Designing a nanobody against a KTSC domain-containing protein

Our target is a KTSC domain-containing protein from Bacillota: MLAYKISSLTMPEDGRFGSFQLEGLENIYFRFERQAEGYYLYPDFFKKIDNGGEFHQLNHGEKLYDSLQQALNQTLANQEKVKTMH

Our starting binder is this nanobody, numbered sequentially along its chain: QVQLQESGGGLVQPGGSLRLSCSASGSISSIDVLGWYRQALGKQRELVANINSGGTTKYIDSVKGRFTISRDNAKNMVYLQMNSLKPEDTAVYFCNAVDLPGGPNPRMDDYWGQGTQVTVSS

Here is the predicted structure of the unmutated complex.
């Protein structure tokens, strides 16, 4: 299992998706949305380039998709713990 | 802020064609990525096609050769030409615009239309 560290996390709000990056991958962006059962990692990601964005598909059922969804869920659970300690 | 509105959905028989349109309330010329997504009843929303500001396109395998995404920056329109439609293409289709962080923009912004229904049925 690869351990991914999420950075630059923005929560979904007002009909807008949340987004995040991975540490060490500064030009790569992932997005996610809130659903009734939790948070859904969207099956694409984007790389910022000079003439817009490159876009890449995350294939559902692949190790990368599952690992990123798991890392997102853990990061969001940790944020909830910090929030409730205040 | 950009508002998106889809049109052109409807009922069509297998093998038929439809052209979806997405009207934007502002300039799309600097938008990093424009795209079409779809959501069938009881399923998650999935990518169909993307096009970036440089004109590069990408399609999911199941629509390659049948669907064509395009954009008209002068009219602030995004299109999806759908040919050889199959029942499996039945879904609500959504237009999407993405601005990636960079320069003075610290946040990834995404905009969605409200969707247009496409139904492919014999």
């Amino acid at each position: 299992m690869l351990a991914y560290k999420i950075s630059s996390l923005t929560m979904p709000e007002d009909g807008r998706f949340g987004s995040f990056q991975l540490e060490g991958l500064e030009n790569i962006y992932f997005r996610f949305e809130r659903q009734a059962e939790g948070y859904y990692l969207y099956p694409d990601f984007f790389k910022k380039i000079d003439n817009g964005g490159e876009f890449h598909q995350l294939n559902h059922g692949e190790k990368l998709y599952d690992s990123l969804q798991q890392a997102l869920n853990q990061t969001l659970a940790n944020q909830e713990k910090v929030k409730t300690m205040h | 802020q950009v508002q998106l509105q889809e049109s052109g959905g409807g009922l069509v028989q297998p093998g038929g064609s439809l052209r979806l349109s997405c009207s934007a309330s502002g300039s799309i010329s600097s938008i990093d990525v424009l795209g079409w997504y779809r959501q069938a009843l009881g399923k998650q929303r999935e990518l169909v096609a993307n096009i970036n500001s440089g004109g590069t396109t990408k399609y999911i395998d199941s629509v390659k050769g049948r669907f064509t995404i395009s954009r008209d920056n002068a009219k602030n329109m995004v299109y999806l030409q759908m040919n050889s439609l199959k029942p499996e293409d039945t879904a609500v289709y959504f237009c999407n615009a993405v601005d990636l962080p960079g320069g003075p923009n610290p946040r990834m912004d995404d905009y969605w239309g409200q969707g247009t229904q496409v139904t492919v049925s014999s």

Every structure and binding effect here is a prediction from computer-generated interfaces, and none has been measured.

The first candidate combines I51Y in the binder's CDR2 with N96W in CDR3, and the pair is predicted to hurt binding badly. In the starting design, I51 only grazes the target's F55, while N96 hydrogen bonds to the target's R31. With both changed, no reliable bound structure emerges. The larger aromatic side chains may not fit, but we cannot tell which is responsible, so the start remains our working design.

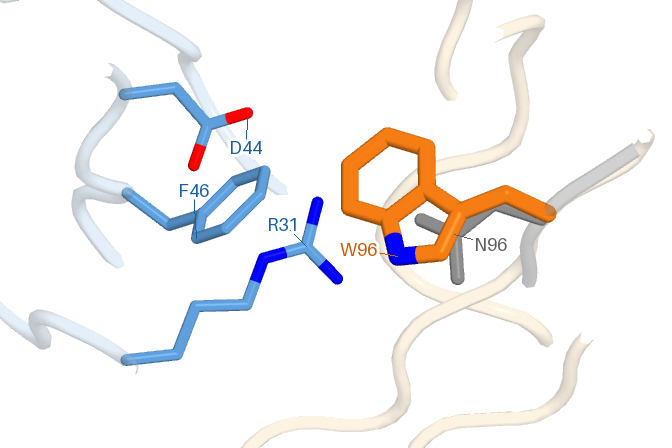
N96W, overlaid on the earlier design's pose near the target's R31, D44 and F46, with the old side chain gray, the new one orange and target residues blue. In every panel, a dashed line is a polar contact in that particular model; the text counts only contacts that most of the models share.

Next come D32R in CDR1 and T56L in CDR2, and this variant behaves as a weaker binder in the model. The binder's D32 forms a salt bridge with the target's K48, rests against its G52 and pairs backbones with its G53. T56 hardly reaches the target's F55. The candidate has no dependable pose. Arginine facing lysine could turn attraction into repulsion, though T56L may contribute.

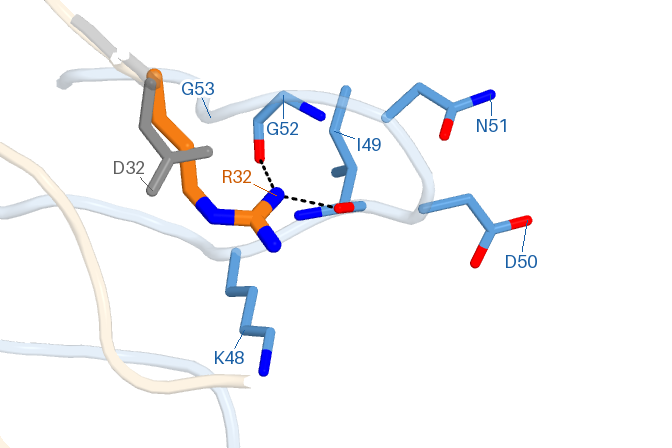
D32R beside the target's K48, N51, G52 and G53.

The L100K change, in CDR3, sharply compromises predicted affinity. The binder's leucine lies against the target's Y29, F46 and K48, and with lysine the model cannot settle on a complex. Aromatic rings and the hydrocarbon stem of a lysine make good company for leucine, so a positive charge is probably unwelcome among them.

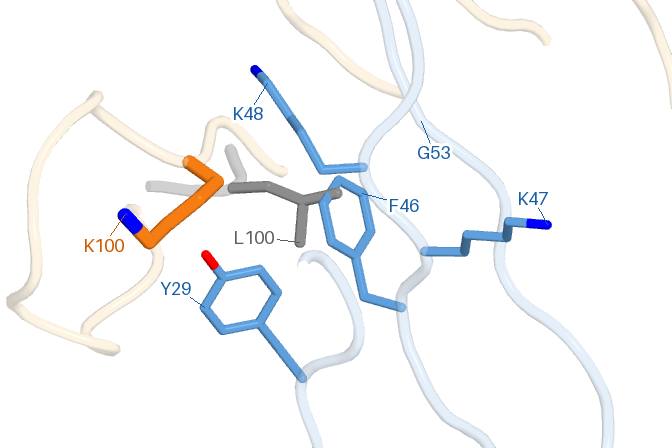
L100K among the target's Y29, F46 and K48.

One residue along, we evaluate P101I, which helps predicted binding. The proline leans on the target's Y29, whereas the isoleucine hydrogen bonds to it through the backbone. Proline lacks an amide hydrogen and restricts the chain, so replacing it may let the loop make this bond. The binder's P106 also settles against the target's S8 and Q21, and its R107 is no longer close to the like-charged target R16, although hydrogen bonds from binder Y37 to target D44 and binder N96 to target R31 are lost. P101I enters the working design.

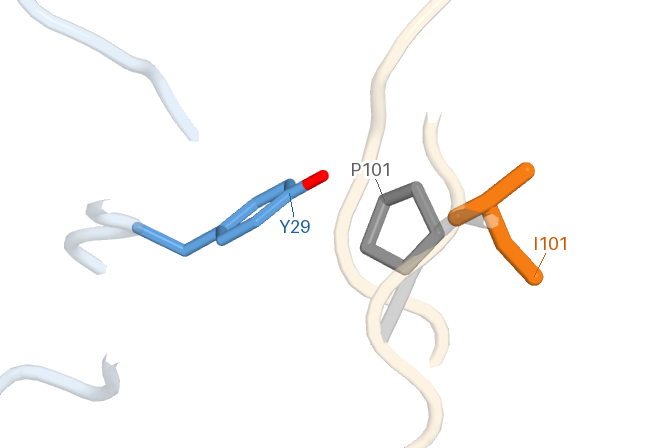
P101I next to the target's Y29.

The variant with L100D and P106T, both in CDR3, behaves as a severely compromised binder in the prediction. It replaces the leucine lying on the target's Y29, F46 and K48 and the proline touching its S8 and Q21, and no convincing pose remains. Aspartate might seem a partner for that lysine, but it gives up most of leucine's nonpolar surface. The two changes cannot be separated here.

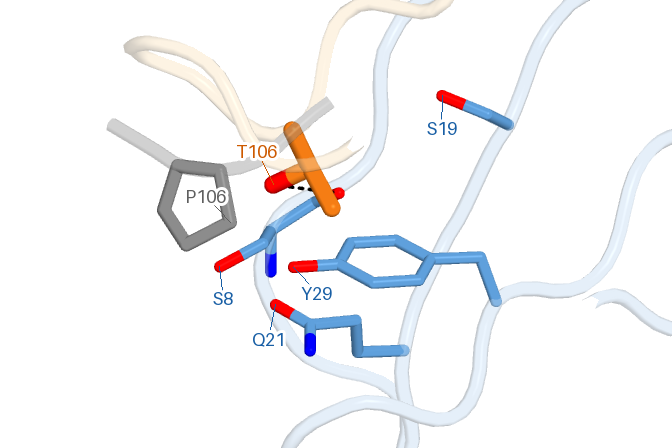
P106T near the target's S8, S19, Q21 and Y29.

The L100Y change lowers predicted affinity. Tyrosine touches the same target residues as leucine, Y29, F46 and K48. Elsewhere there is a trade: the binder's D32 reaches the target's F46 and its Q44 bonds to the target's E33, but its P106 leaves the target's S8 and Q21 and its M108 loses a backbone hydrogen bond to the target's S19. The larger ring may fit only by displacing the rest of CDR3, so we keep leucine.

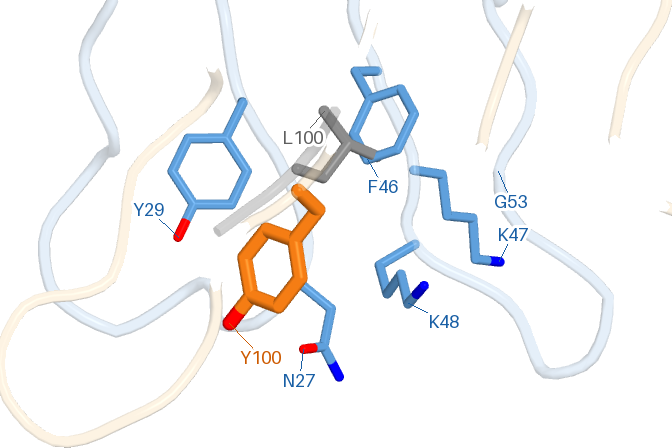
L100Y with the target's N27, Y29, F46 and K48.

In CDR2 we evaluate N52G, which is predicted to hurt binding greatly. The binder's asparagine hydrogen bonds to the backbone of the target's G53, and glycine makes no lasting contact. More distant contacts go too, between binder R45 and target Y42 and between binder D110 and target R16. The asparagine likely anchors CDR2 to this target loop.

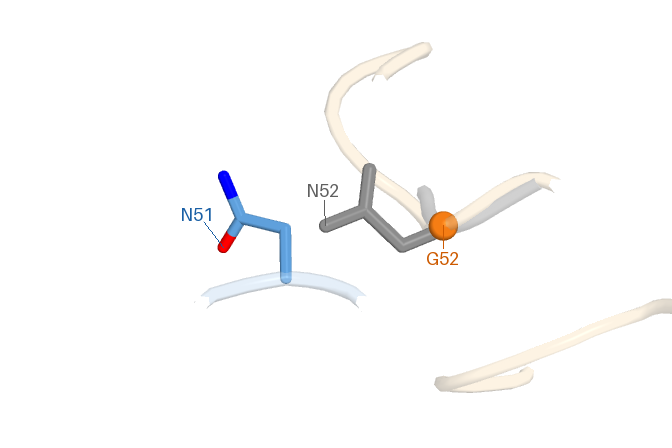
N52G near the target's N51, with the old binder overlaid on the new pose.

A variant carrying D32F in CDR1 and Y111N in CDR3 comes out as a much weaker binder in the model. Phenylalanine cannot replace the aspartate's salt bridge to the target's K48, while Y111 at this stage only brushes the target's R16. No trustworthy pose is found. Losing the salt bridge is a plausible cause, as with D32R, but again a second change clouds the reading.

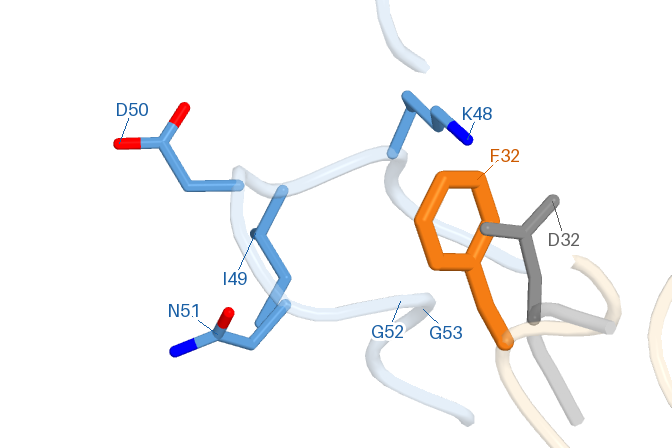
D32F, overlaid on the earlier design's pose, beside the target's K48, G52 and G53.

Together, V33F in CDR1 and M108L in CDR3 boost predicted affinity. Valine touches the target's F46, G53 and F55; phenylalanine keeps these and extends to its E54. Leucine, like methionine before it, lies on the target's Y29, R31 and F46 and bonds through its backbone to the target's S19. The binder's N52 also gains contact with the target's G52, while its S53 loses a bond to the target's N51. A ring may fill the space by the target's phenylalanines better, but the gain belongs to the pair, and both join the working design.

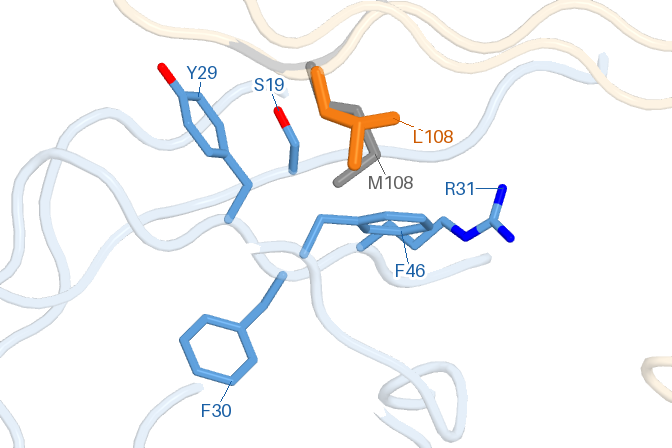
M108L against the target's S19, Y29, R31 and F46.

We then evaluate I101E, which neither helps nor hurts predicted binding. Glutamate makes the same backbone hydrogen bond to the target's Y29 as isoleucine. That such different side chains do equally well suggests that the backbone is what matters here. The working design keeps isoleucine.

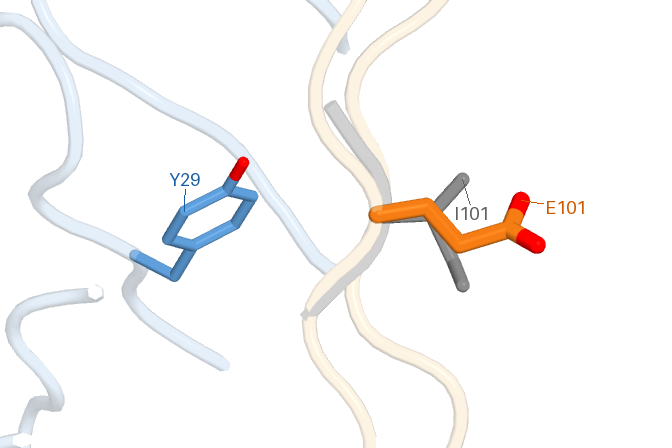
I101E next to the target's Y29.

Variant F33T behaves as a far poorer binder in the prediction. Threonine still touches the target's F46 and hydrogen bonds to the backbone of its G53, but no longer reaches its E54 or F55. Even with new hydrogen bonds from the binder's S53 and G54 to the target's N51, polar contacts apparently cannot make up for the ring's packing.

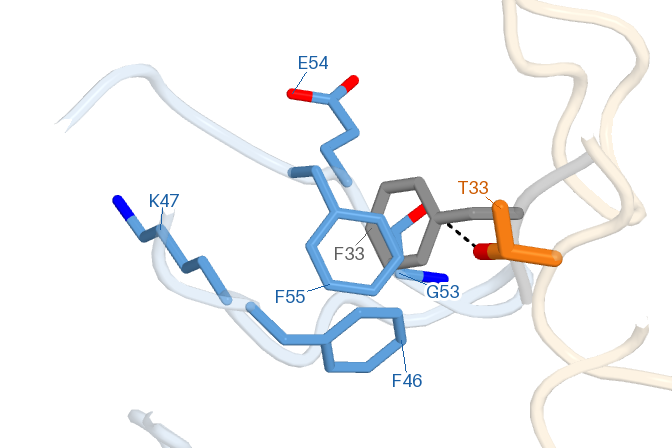
F33T among the target's F46, G53, E54 and F55.

Pairing S30G with F33V, both in CDR1, cuts predicted affinity steeply. Neither serine nor glycine at position 30 holds on to the target. Valine keeps the target's F46, G53 and F55 but gives up its E54. Among other shifts, the binder's L47 leaves the target's F55, and its L100 loses a backbone hydrogen bond to the target's K48. This fits a preference for a large side chain at 33, although the glycine could also loosen the loop.

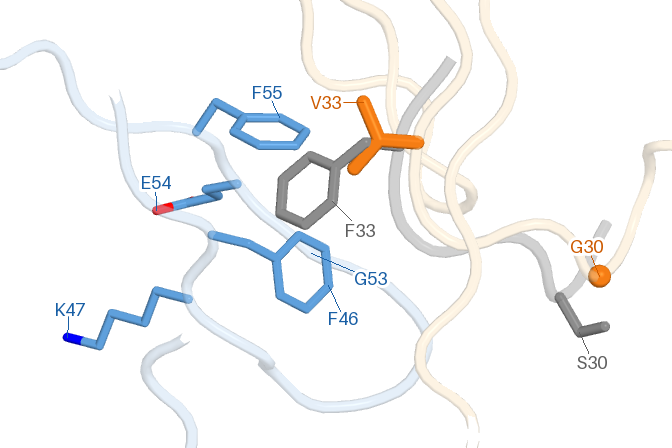
F33V and S30G, with the target's F46, G53, E54 and F55.

Back in CDR3 we evaluate G102T, which hurts predicted binding considerably. Glycine and threonine alike only skim the target's Y29, so the local contacts do not explain it. Nearby, the binder's L100 loses its backbone bond to the target's K48. Perhaps the loop needs a bend that glycine adopts easily and a branched residue resists.

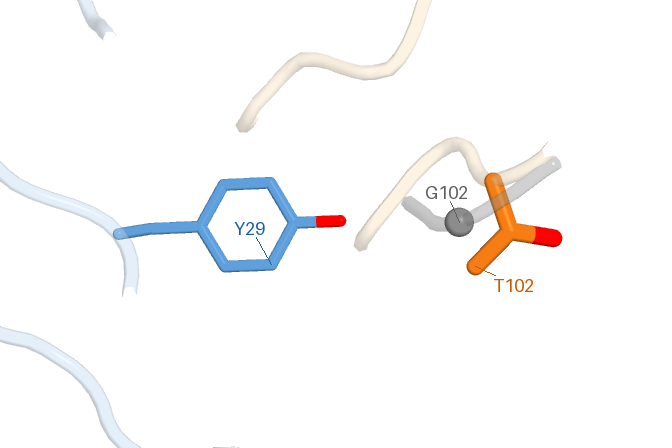
G102T near the target's Y29.

The variant combining F33T with L108S behaves as a greatly weakened binder in the model. Both replaced side chains lie on the target's F46, with F33 also covering the target's G53, E54 and F55, and L108 its Y29 and R31. With small polar residues in their place, no credible complex appears. F33T is already costly alone, so we cannot say what L108S adds.

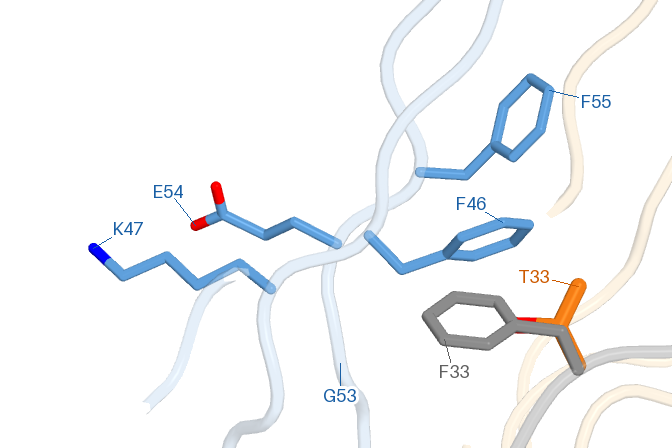
F33T, overlaid on the earlier design's pose, with the target's F46, G53, E54 and F55.

The Y111F change, in CDR3, severely compromises predicted affinity. In the working design the tyrosine now rests on the target's R16, and with phenylalanine the pose becomes uncertain. Only a hydroxyl is removed, and the contacts do not show why it should matter so much.

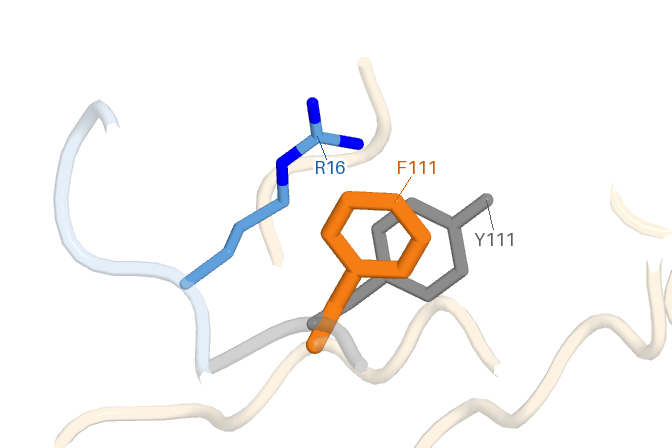
Y111F beside the target's R16.

Next door we evaluate D110T, which is predicted to hurt binding heavily. The binder's aspartate sits against the target's F17 and hydrogen bonds to its backbone, while the threonine variant yields no reliable pose. A carboxylate may be the better hydrogen bond acceptor here, and its charge may suit the nearby target R16.

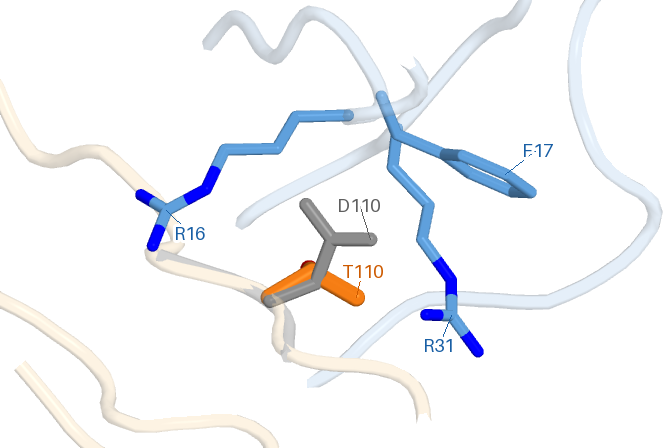
D110T, overlaid on the earlier design's pose, near the target's R16, F17 and R31.

The variant with G102T and L108M behaves as a much poorer binder in the prediction. Position 102 still just skims the target's Y29, and methionine reproduces leucine's contacts with the target's S19, Y29, R31 and F46, so the contacts offer no explanation. G102T does similar damage alone, leaving the choice between leucine and methionine open.

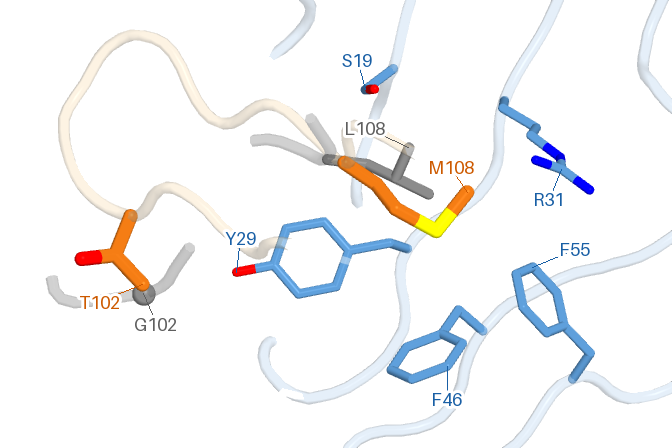
L108M and G102T, with the target's S19, Y29, R31 and F46.

The L100T change strongly reduces predicted affinity. Threonine keeps the target's Y29 and F46 but loses both the packing and the backbone hydrogen bond with its K48. The binder's F33 also withdraws from the target's G53 and E54, and its L47 from the target's F55, though its V98 now reaches that ring. Taken with the lysine, aspartate and tyrosine candidates, this suggests a site suited to a medium-sized hydrophobic side chain.

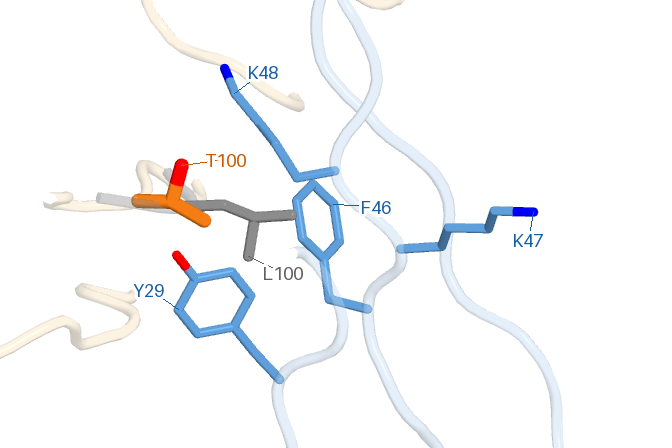
L100T among the target's Y29, F46 and K48.

The best design overall carries V33F, P101I and M108L. It is predicted to bind far better than the start, with a confidently modelled interface, and its sequence is: QVQLQESGGGLVQPGGSLRLSCSASGSISSIDFLGWYRQALGKQRELVANINSGGTTKYIDSVKGRFTISRDNAKNMVYLQMNSLKPEDTAVYFCNAVDLIGGPNPRLDDYWGQGTQVTVSS

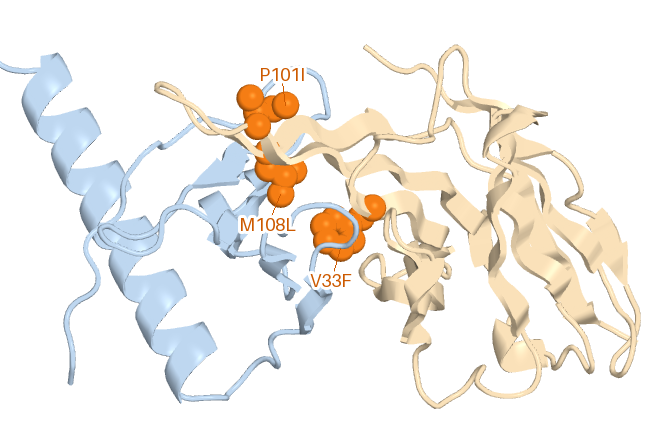
The whole final complex, with the target pale blue, the binder pale orange and the side chains that differ from the start as orange spheres.

So what does this target want? The predictions favor hydrophobic cover over its Y29, F46 and F55, supplied by a large aromatic at binder position 33, leucine at 100, and leucine or possibly methionine at 108. Around that core, they favor the binder's N52 and D110 bonding to the target's backbone at G53 and F17, and its Y111 resting on the target's R16. The binder's D32 also looks worth keeping opposite the target's K48, though it is never changed alone.

Within CDR3, the predictions favor glycine at 102 and a residue at 101 whose backbone can bond to the target's Y29, where isoleucine and glutamate both serve. They argue against proline at 101, small side chains at 33, charged, small polar or bulky ones at 100, and even a modest substitution at 110 or 111.